Mutational analysis of a minibinder designed against ribosome-binding factor A

The target was ribosome-binding factor A from Flavobacteriales, a bacterial protein that assists maturation of the small ribosomal subunit.

Target sequence: MDSQRQKKVSTLIKKDIGVIIDSFLRNRVFKGVLVSVTKVKTTSDLSQSKVFLSVFPSGKTTELLSFLVKNKFEIKRKFISLVRGQLRVMPEINFLIDDSLDYIEKIENVIKNGGENPIKK

Starting binder, 67 residues: SAAEAIKKIGRVIIYFDRENGMVIVRIEDEDGNVEDWRFPLDKDDPESKRQVREFIRAVMEAIEAQQ

A model of the two together, with the target as the first chain:
Amino acid sequence: MDSQRQKKVSTLIKKDIGVIIDSFLRNRVFKGVLVSVTKVKTTSDLSQSKVFLSVFPSGKTTELLSFLVKNKFEIKRKFISLVRGQLRVMPEINFLIDDSLDYIEKIENVIKNGGENPIKK
Amino acid sequence: SAAEAIKKIGRVIIYFDRENGMVIVRIEDEDGNVEDWRFPLDKDDPESKRQVREFIRAVMEAIEAQQ
Repeated sequence: MDSQRQKKVSTLIKKDIGVIIDSFLRNRVFKGVLVSVTKVKTTSDLSQSKVFLSVFPSGKTTELLSFLVKNKFEIKRKFISLVRGQLRVMPEINFLIDDSLDYIEKIENVIKNGGENPIKK
Repeated sequence: SAAEAIKKIGRVIIYFDRENGMVIVRIEDEDGNVEDWRFPLDKDDPESKRQVREFIRAVMEAIEAQQ
């Protein structure tokens, strides 16, 4: 079970990273694609946060992931500017693909697992 | 449905606002127009899950039709 600090970091990243990813993907590079941030897991030492993504159609996954990795520095800088003052230490952001389930099932699991965030501060 | 009103989908991102209990589907069309569709994140409400599932399915179908 994640500590309160891990949960806080993951929640902030999950909330804001989607908006930032959207800004990088806006109509210049990718068309006809659906992207979801399905979960964020932060290490216990708060040094890394894994941002899991689901992509549809699945054939665009590798290209999209490569684009995000290529722009990781800029994405992190924009995220820091949005959350400045809310985090004392900024974790390294790593993008991973969530490919374990069908896309609709992934969304349903996020909705179903809303109870995994039992504490709202 | 709202997905049927979407012209040519350029990009869709789904993210979750657990602080406010929402799933947010942000849709940008090919002309750069952006709309946010917000759905309650209530695991105990079957209608909440159904609404999100049906909307996402309609978006996926619209994307496939553009291919």

The site centred on an exposed target strand, Val33 to Thr38, flanked by the helix carrying Lys14 to Arg26 and by Phe56 and Ile107. The binder's first strand paired with this edge, and its second helix lay against the adjoining hydrophobic surface. All structures and binding outcomes were computed by a prediction model rather than measured. Each variant was made from, and compared with, the best design so far.

Mutating phenylalanine 16 to valine and glutamate 30 to asparagine reduced predicted target engagement relative to the starting design. Binder Phe16, in the first strand, had rested against target Lys14 and Val110, while the loop residue Glu30 had only grazed target Lys31. The variant could not be placed reliably, so the loss could not be traced to either mutation.

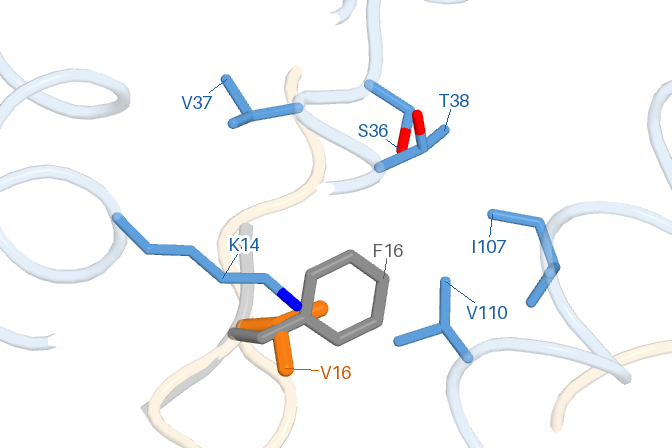
Phenylalanine 16 to valine, overlaid on the earlier pose near target Lys14 and Val110, with the old side chain gray, the new one orange and target residues blue. The close-ups each come from a single predicted structure, whose polar contacts are dashed; the discussion ignores those that don't recur across predictions.

Glutamate 30 to glycine and arginine 53 to phenylalanine, when placed in the starting design, shifted predicted binding unfavorably. Binder Arg53, in the second helix, had contacted target Ile104 and formed a salt bridge with target Glu108. Phenylalanine could not supply that charge pair, and glycine may have loosened the loop, but no dependable pose emerged to test either idea.

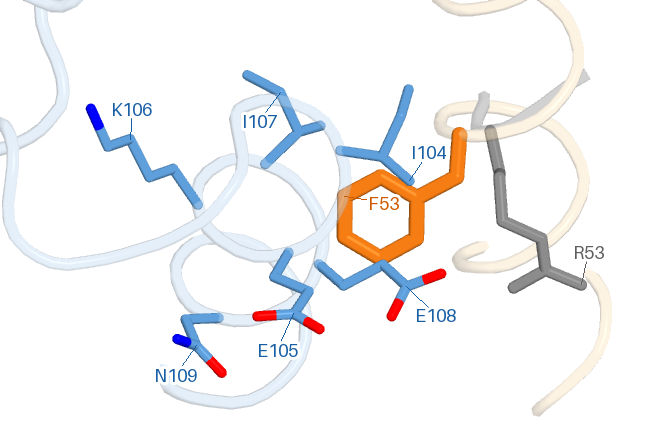
Arginine 53 to phenylalanine, overlaid on the earlier pose near target Ile104 and Glu108.

Changing isoleucine 13 to glutamine and glutamate 28 to serine was predicted to leave a weaker binder. Binder Ile13 had nestled among target Gly18, Ile21, Asp22 and Val35, a largely nonpolar setting that probably suited an amide poorly. Serine removed both the repulsion between binder Glu28 and target Asp22 and a salt bridge to target Arg26. The binding mode was left uncertain.

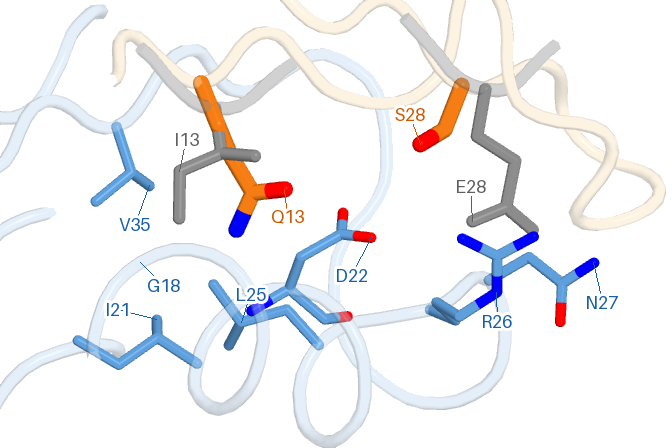
Isoleucine 13 to glutamine and glutamate 28 to serine, overlaid on the earlier pose near target Ile21, Asp22, Arg26 and Val35.

Within the binder, arginine 11 to threonine together with glutamate 28 to asparagine greatly increased predicted affinity. Binder Arg11 had lain along target Leu25 and Arg26, hydrogen bonding to the Leu25 backbone. The compact, strand-favoring Thr11 instead fitted against target Leu25, Phe30 and Val33. On the second strand, Asn28 gave up the salt bridge to target Arg26 but stayed against it, and replaced repulsion from target Asp22 with a hydrogen bond.

The pose shifted, adding a backbone hydrogen bond from binder Gly10 to target Val33, while binder Ile14 and Arg53 lost contact with target Ile107 and Ile104, respectively. Closer strand pairing and relief of like charges plausibly both contributed. Both mutations were carried forward.

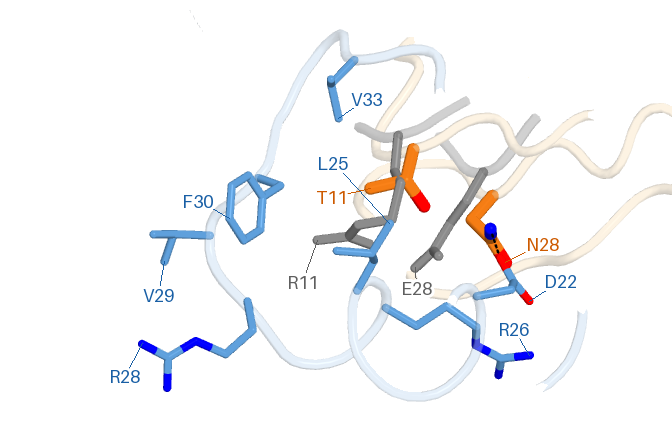
Arginine 11 to threonine and glutamate 28 to asparagine, with target Asp22, Leu25, Arg26, Phe30 and Val33.

By the model's reckoning, the variant with isoleucine 9 to aspartate and glutamate 30 to tyrosine bound far more weakly than the best design so far. The backbone of binder Ile9 had hydrogen bonded to target Gly32, and binder Glu30 had leaned on target Lys31. Altering these loops may have disturbed the end of the strand pairing, although no reliable complex was obtained.

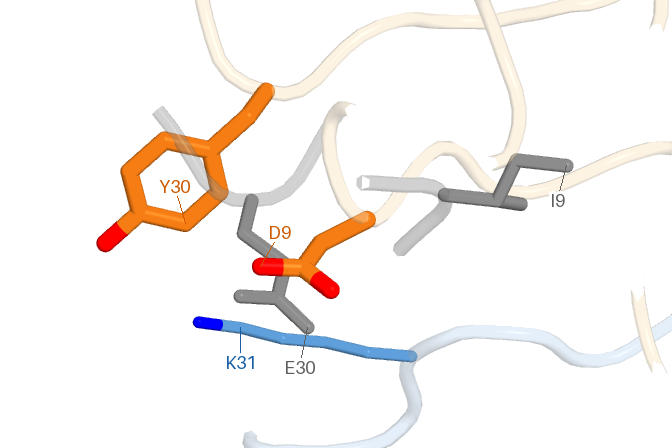
Glutamate 30 to tyrosine and isoleucine 9 to aspartate, with target Lys31.

The predicted effect of tryptophan 37 to phenylalanine and valine 59 to isoleucine was roughly neutral. These binder positions, in the third strand and second helix, made no consistent target contact before or after, which probably explained their tolerance of conservative changes. The pair was not retained.

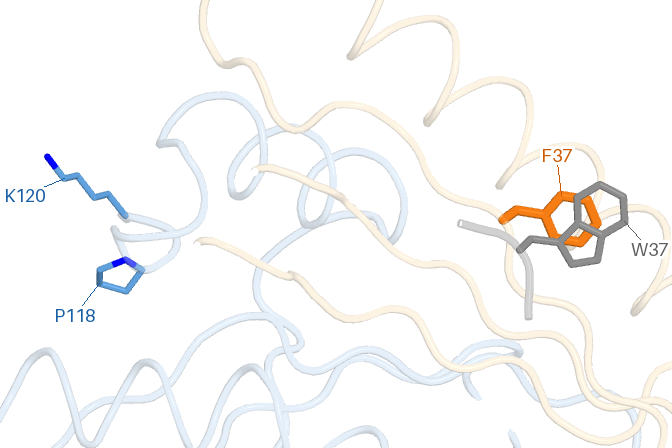
Tryptophan 37 to phenylalanine, with target Pro118 and Lys120.

With isoleucine 56 to phenylalanine and alanine 58 to leucine, both in the second helix, predicted engagement fell. Binder Ile56 had only brushed target Leu34, whereas Phe56 reached target Leu34, Tyr103, Ile104 and Ile107. Position 58 stayed clear of the target. The pose shifted, suggesting that the added bulk was accommodated at some cost to the fit elsewhere.

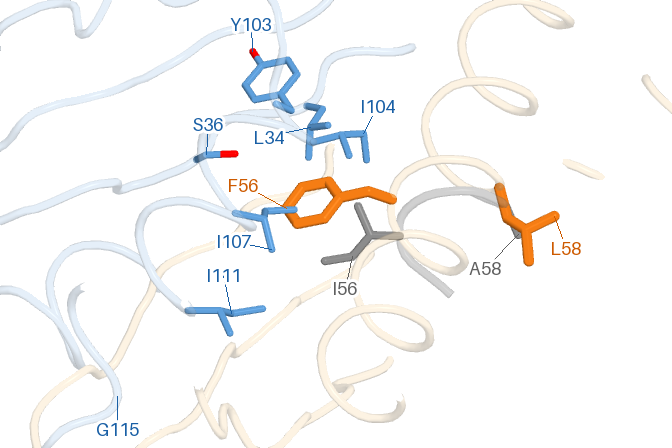
Isoleucine 56 to phenylalanine and alanine 58 to leucine, with target Leu34, Tyr103, Ile104 and Ile107.

Introducing arginine 57 to tyrosine and glutamine 67 to tryptophan moved predicted binding in an unfavorable direction. Binder residue 57 traded contact with target Ile111 for packing on Ile104 and a hydrogen bond to Glu108. The binder's terminal residue, previously marginal, now met target Pro57 and Lys60 and hydrogen bonded to the Gly32 backbone. These apparently useful contacts did not account for the decline.

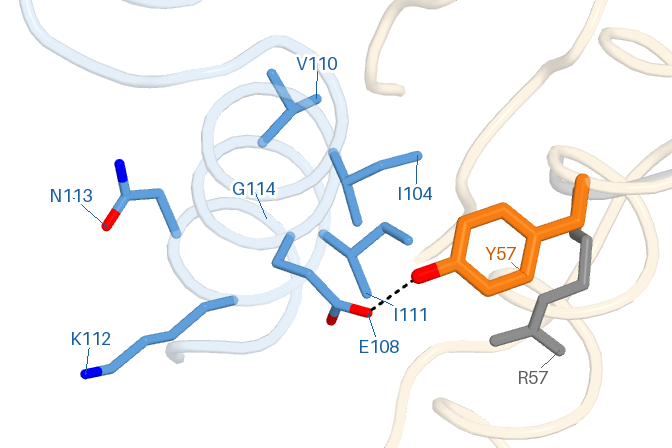
Arginine 57 to tyrosine, with target Ile104, Glu108 and Ile111.

Swapping arginine 57 to glutamine and isoleucine 63 to leucine was expected to weaken binding. Binder Gln57 no longer reached target Ile111 and only skimmed Ile104. Binder Leu63 kept the contacts of Ile63 with target Gly32, Leu34 and Phe56 but lost Val33. Side-chain shape may therefore have mattered where the helix met the target strand, though either mutation could have been responsible.

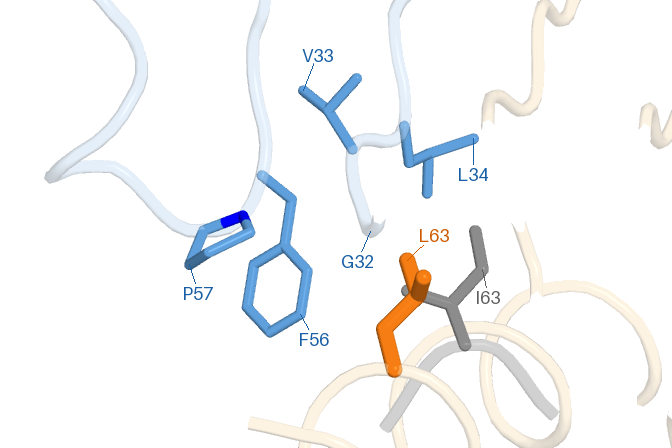
Isoleucine 63 to leucine, with target Gly32, Val33, Leu34 and Phe56.

The single change of tyrosine 15 to arginine raised the binder's predicted affinity. Tyr15, in the first strand, had touched target Val19, while Arg15 lay across both Gly18 and Val19 of that helix. A long, flexible side chain may have followed the helix surface better, with its charge near the acidic target Asp16. The gain came despite a lost backbone hydrogen bond between binder Ile14 and target Val37, and Arg15 was kept.

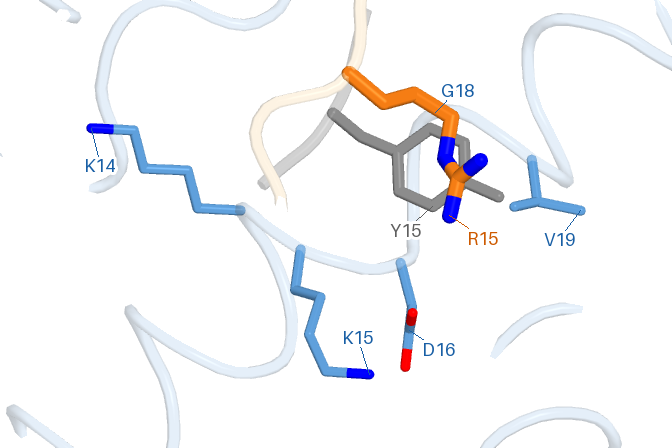
Tyrosine 15 to arginine, with target Asp16, Gly18 and Val19.

The model judged the variant carrying arginine 26 to aspartate and isoleucine 63 to asparagine a much weaker binder, and gave it no trustworthy pose. Binder Arg26, on the second strand, had formed a salt bridge with target Asp22, despite lying near the target's own Arg26. Aspartate would probably repel Asp22, while Asn63 would put a polar group against target Val33, Leu34 and Phe56.

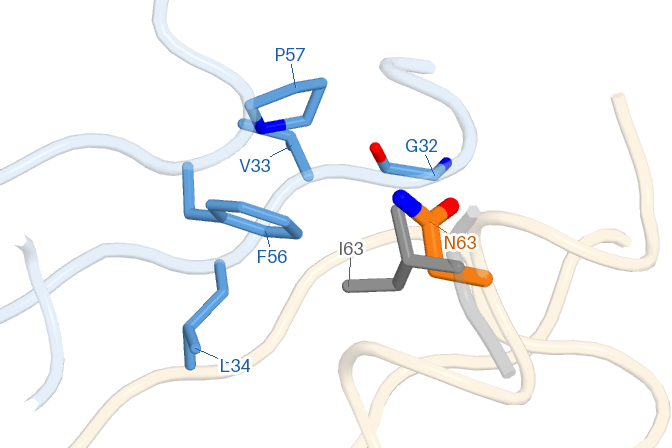
Isoleucine 63 to asparagine, overlaid on the earlier pose near target Val33, Leu34 and Phe56.

The effect of lysine 49 to leucine and methionine 60 to arginine on computed binding was strongly detrimental. Binder Leu49 kept contact with target Ile111 and added Glu108. Binder Met60 had covered target Leu34, Phe56, Tyr103 and Ile104. Arg60 lost Leu34 and Ile104 but formed a salt bridge with target Asp102. That bridge and some gains along the strand apparently failed to offset placing a charge on a hydrophobic patch, although Leu49 may have shared the blame.

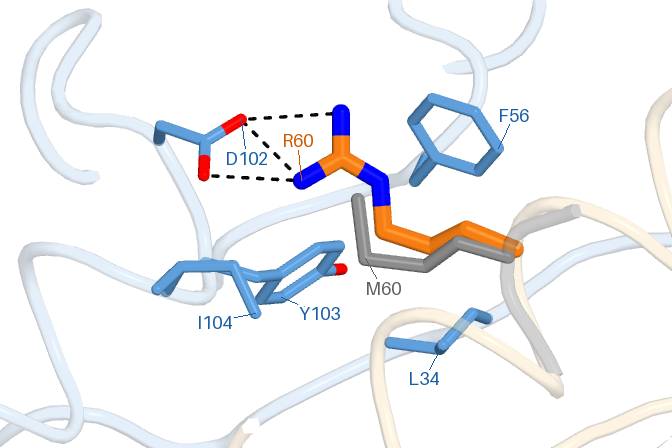
Methionine 60 to arginine, with target Leu34, Phe56, Asp102, Tyr103 and Ile104.

Mutating valine 12 to phenylalanine and arginine 15 to phenylalanine sharply reduced predicted engagement. Binder Phe12 preserved the backbone hydrogen bonds to target Val33 and Val35 and the packing on Leu34, and Phe15 still covered target Gly18 and Val19. However, binder Ile9, Thr11 and Ile13 lost interactions with target Gly32, Phe30 and Gly18, respectively. Although other contacts formed, the rings may have unsettled the strand's seating.

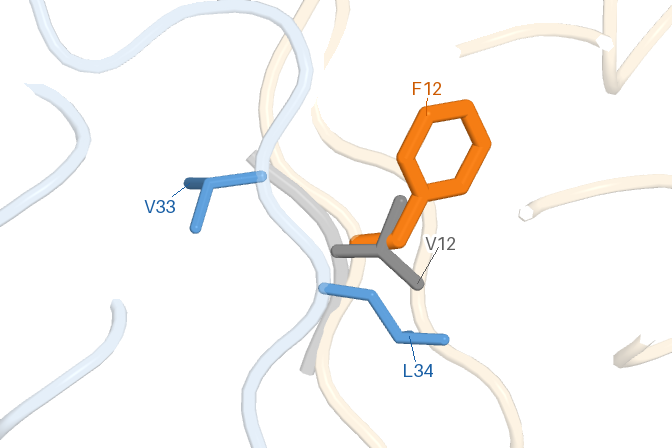
Valine 12 to phenylalanine, with target Val33 and Leu34.

Arginine 26 to tyrosine and glutamine 67 to histidine, placed in the best design so far, shifted predicted binding far downward. Binder Tyr26 gave up the salt bridge to target Asp22 and only grazed Val19, while position 67 remained peripheral. Binder Thr11 gained a hydrogen bond to target Asp22, but binder Arg15 left target Gly18 and Val19. Loss of the charge pair was the likelier cause, consistent with the earlier Asp26 variant.

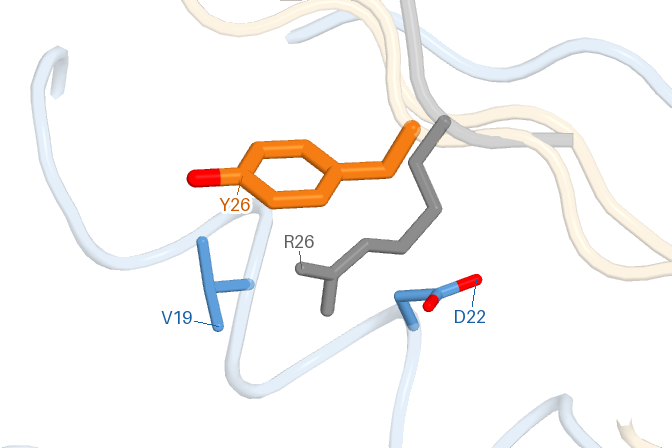
Arginine 26 to tyrosine, with target Val19 and Asp22.

Substituting glycine 10 to arginine and arginine 15 to lysine was predicted to give a far weaker binder. Position 10 retained its backbone bonds to target Gly32 and Val33, while binder Lys15 exchanged packing on target Gly18 and Val19 for a hydrogen bond to the backbone of target Lys15. Binder Thr11, Asn28 and Glu30 lost interactions with target Phe30, Asp22 and Lys31, respectively, suggesting that a large side chain at position 10 crowded this region.

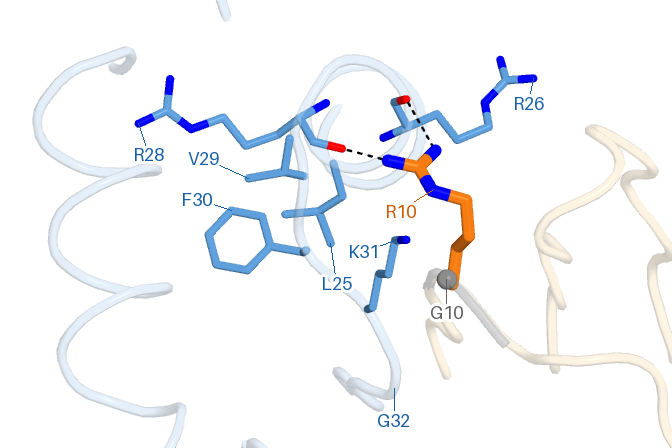
Glycine 10 to arginine, with target Phe30, Lys31 and Gly32.

Arginine 18 to lysine with valine 52 to serine left predicted affinity essentially unchanged. The binder's loop residue Arg18 had touched target Gly114 and sat near the like-charged target Lys14, whereas Lys18 formed a salt bridge with target Glu116. Binder position 52 made only glancing contact with target Ile111 in either form. The new bridge brought no evident net benefit, and the pair was dropped.

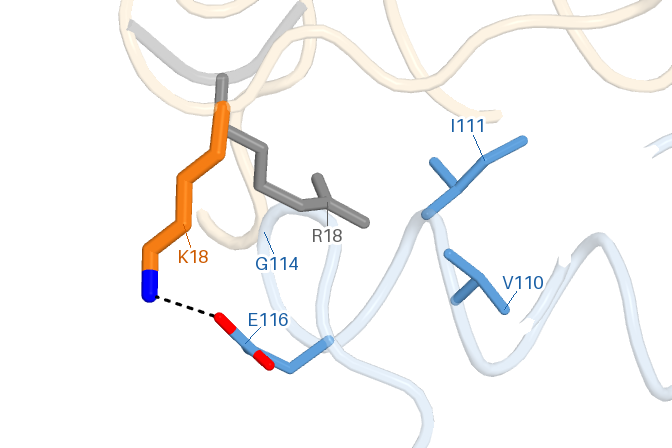
Arginine 18 to lysine, with target Gly114 and Glu116.

By the model's estimate, the variant with phenylalanine 16 to glutamine and arginine 18 to glutamate bound more strongly. Binder residue 16 moved from target Val110 to Lys14, and Glu18 turned repulsion from that lysine into a salt bridge. Binder Ile13 regained contact with target Val35, and Ile14 recovered its backbone bond to target Val37. Charge matching and fuller strand pairing offered a plausible explanation, though the mutations were not separated. Both were adopted.

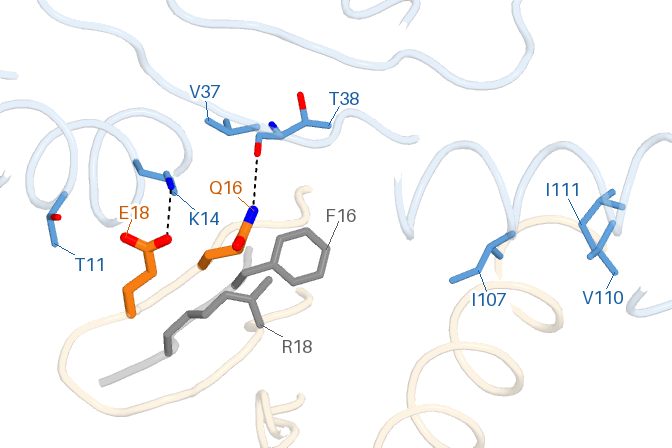
Phenylalanine 16 to glutamine and arginine 18 to glutamate, with target Lys14, Val37 and Val110.

The predicted effect of valine 12 to leucine was severely detrimental. Binder Val12 had paired with the backbone of target Val33 and Val35 and rested on Leu34, but the leucine variant found no convincing pose. Together with the Phe12 variant, this suggested that the middle of the strand needed a small, beta-branched side chain.

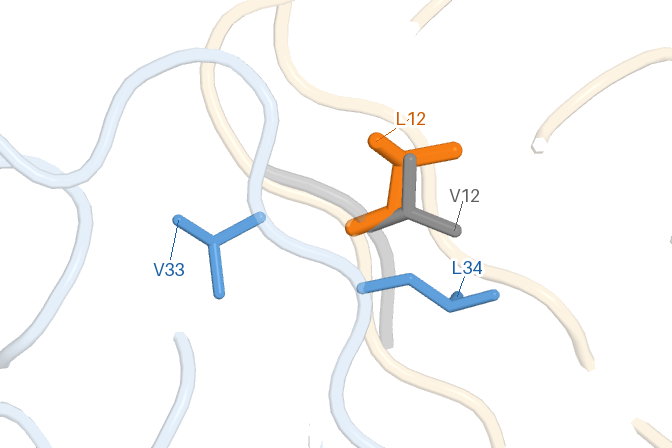
Valine 12 to leucine, with target Val33 and Leu34.

The best design overall carried Thr11, Arg15, Gln16, Glu18 and Asn28. It was predicted to bind far better than the starting design, with a confidently modelled interface in which binder Arg15 also formed a salt bridge with target Asp16.

Final binder: SAAEAIKKIGTVIIRQDEENGMVIVRINDEDGNVEDWRFPLDKDDPESKRQVREFIRAVMEAIEAQQ

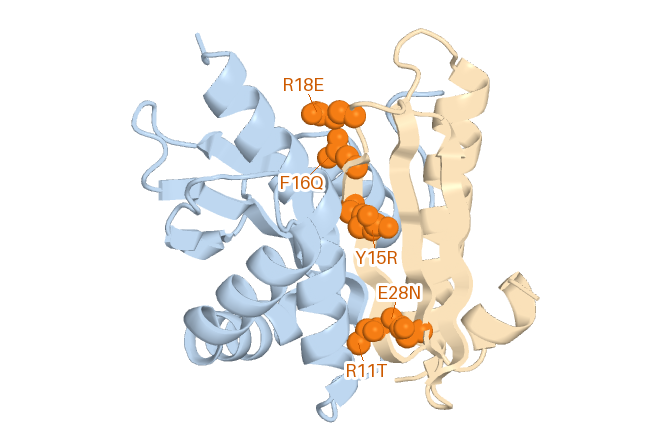
The final complex, with the target pale blue, the binder pale orange and the side chains that differ from the start as orange spheres.

The predictions favored a binder whose residues 9 to 14 paired by backbone hydrogen bonds with target Gly32 to Val37, using glycine at 10, compact threonine at 11, valine at 12 and hydrophobic isoleucine at 13. Facing the target helix, they favored complementary polar groups on the binder: Arg15 near Asp16, Gln16 and Glu18 at Lys14, and Arg26 and neutral Asn28 near Asp22, although binder Arg26 made no listed contact in the final model. Nonpolar binder Met60 and Ile63 suited the patch around target Phe56. Variants that enlarged binder position 10 or 12, replaced Arg26, made position 13, 60 or 63 polar, or added aromatic bulk to the second helix were all predicted to bind more weakly, though most of these changes were tested only in pairs.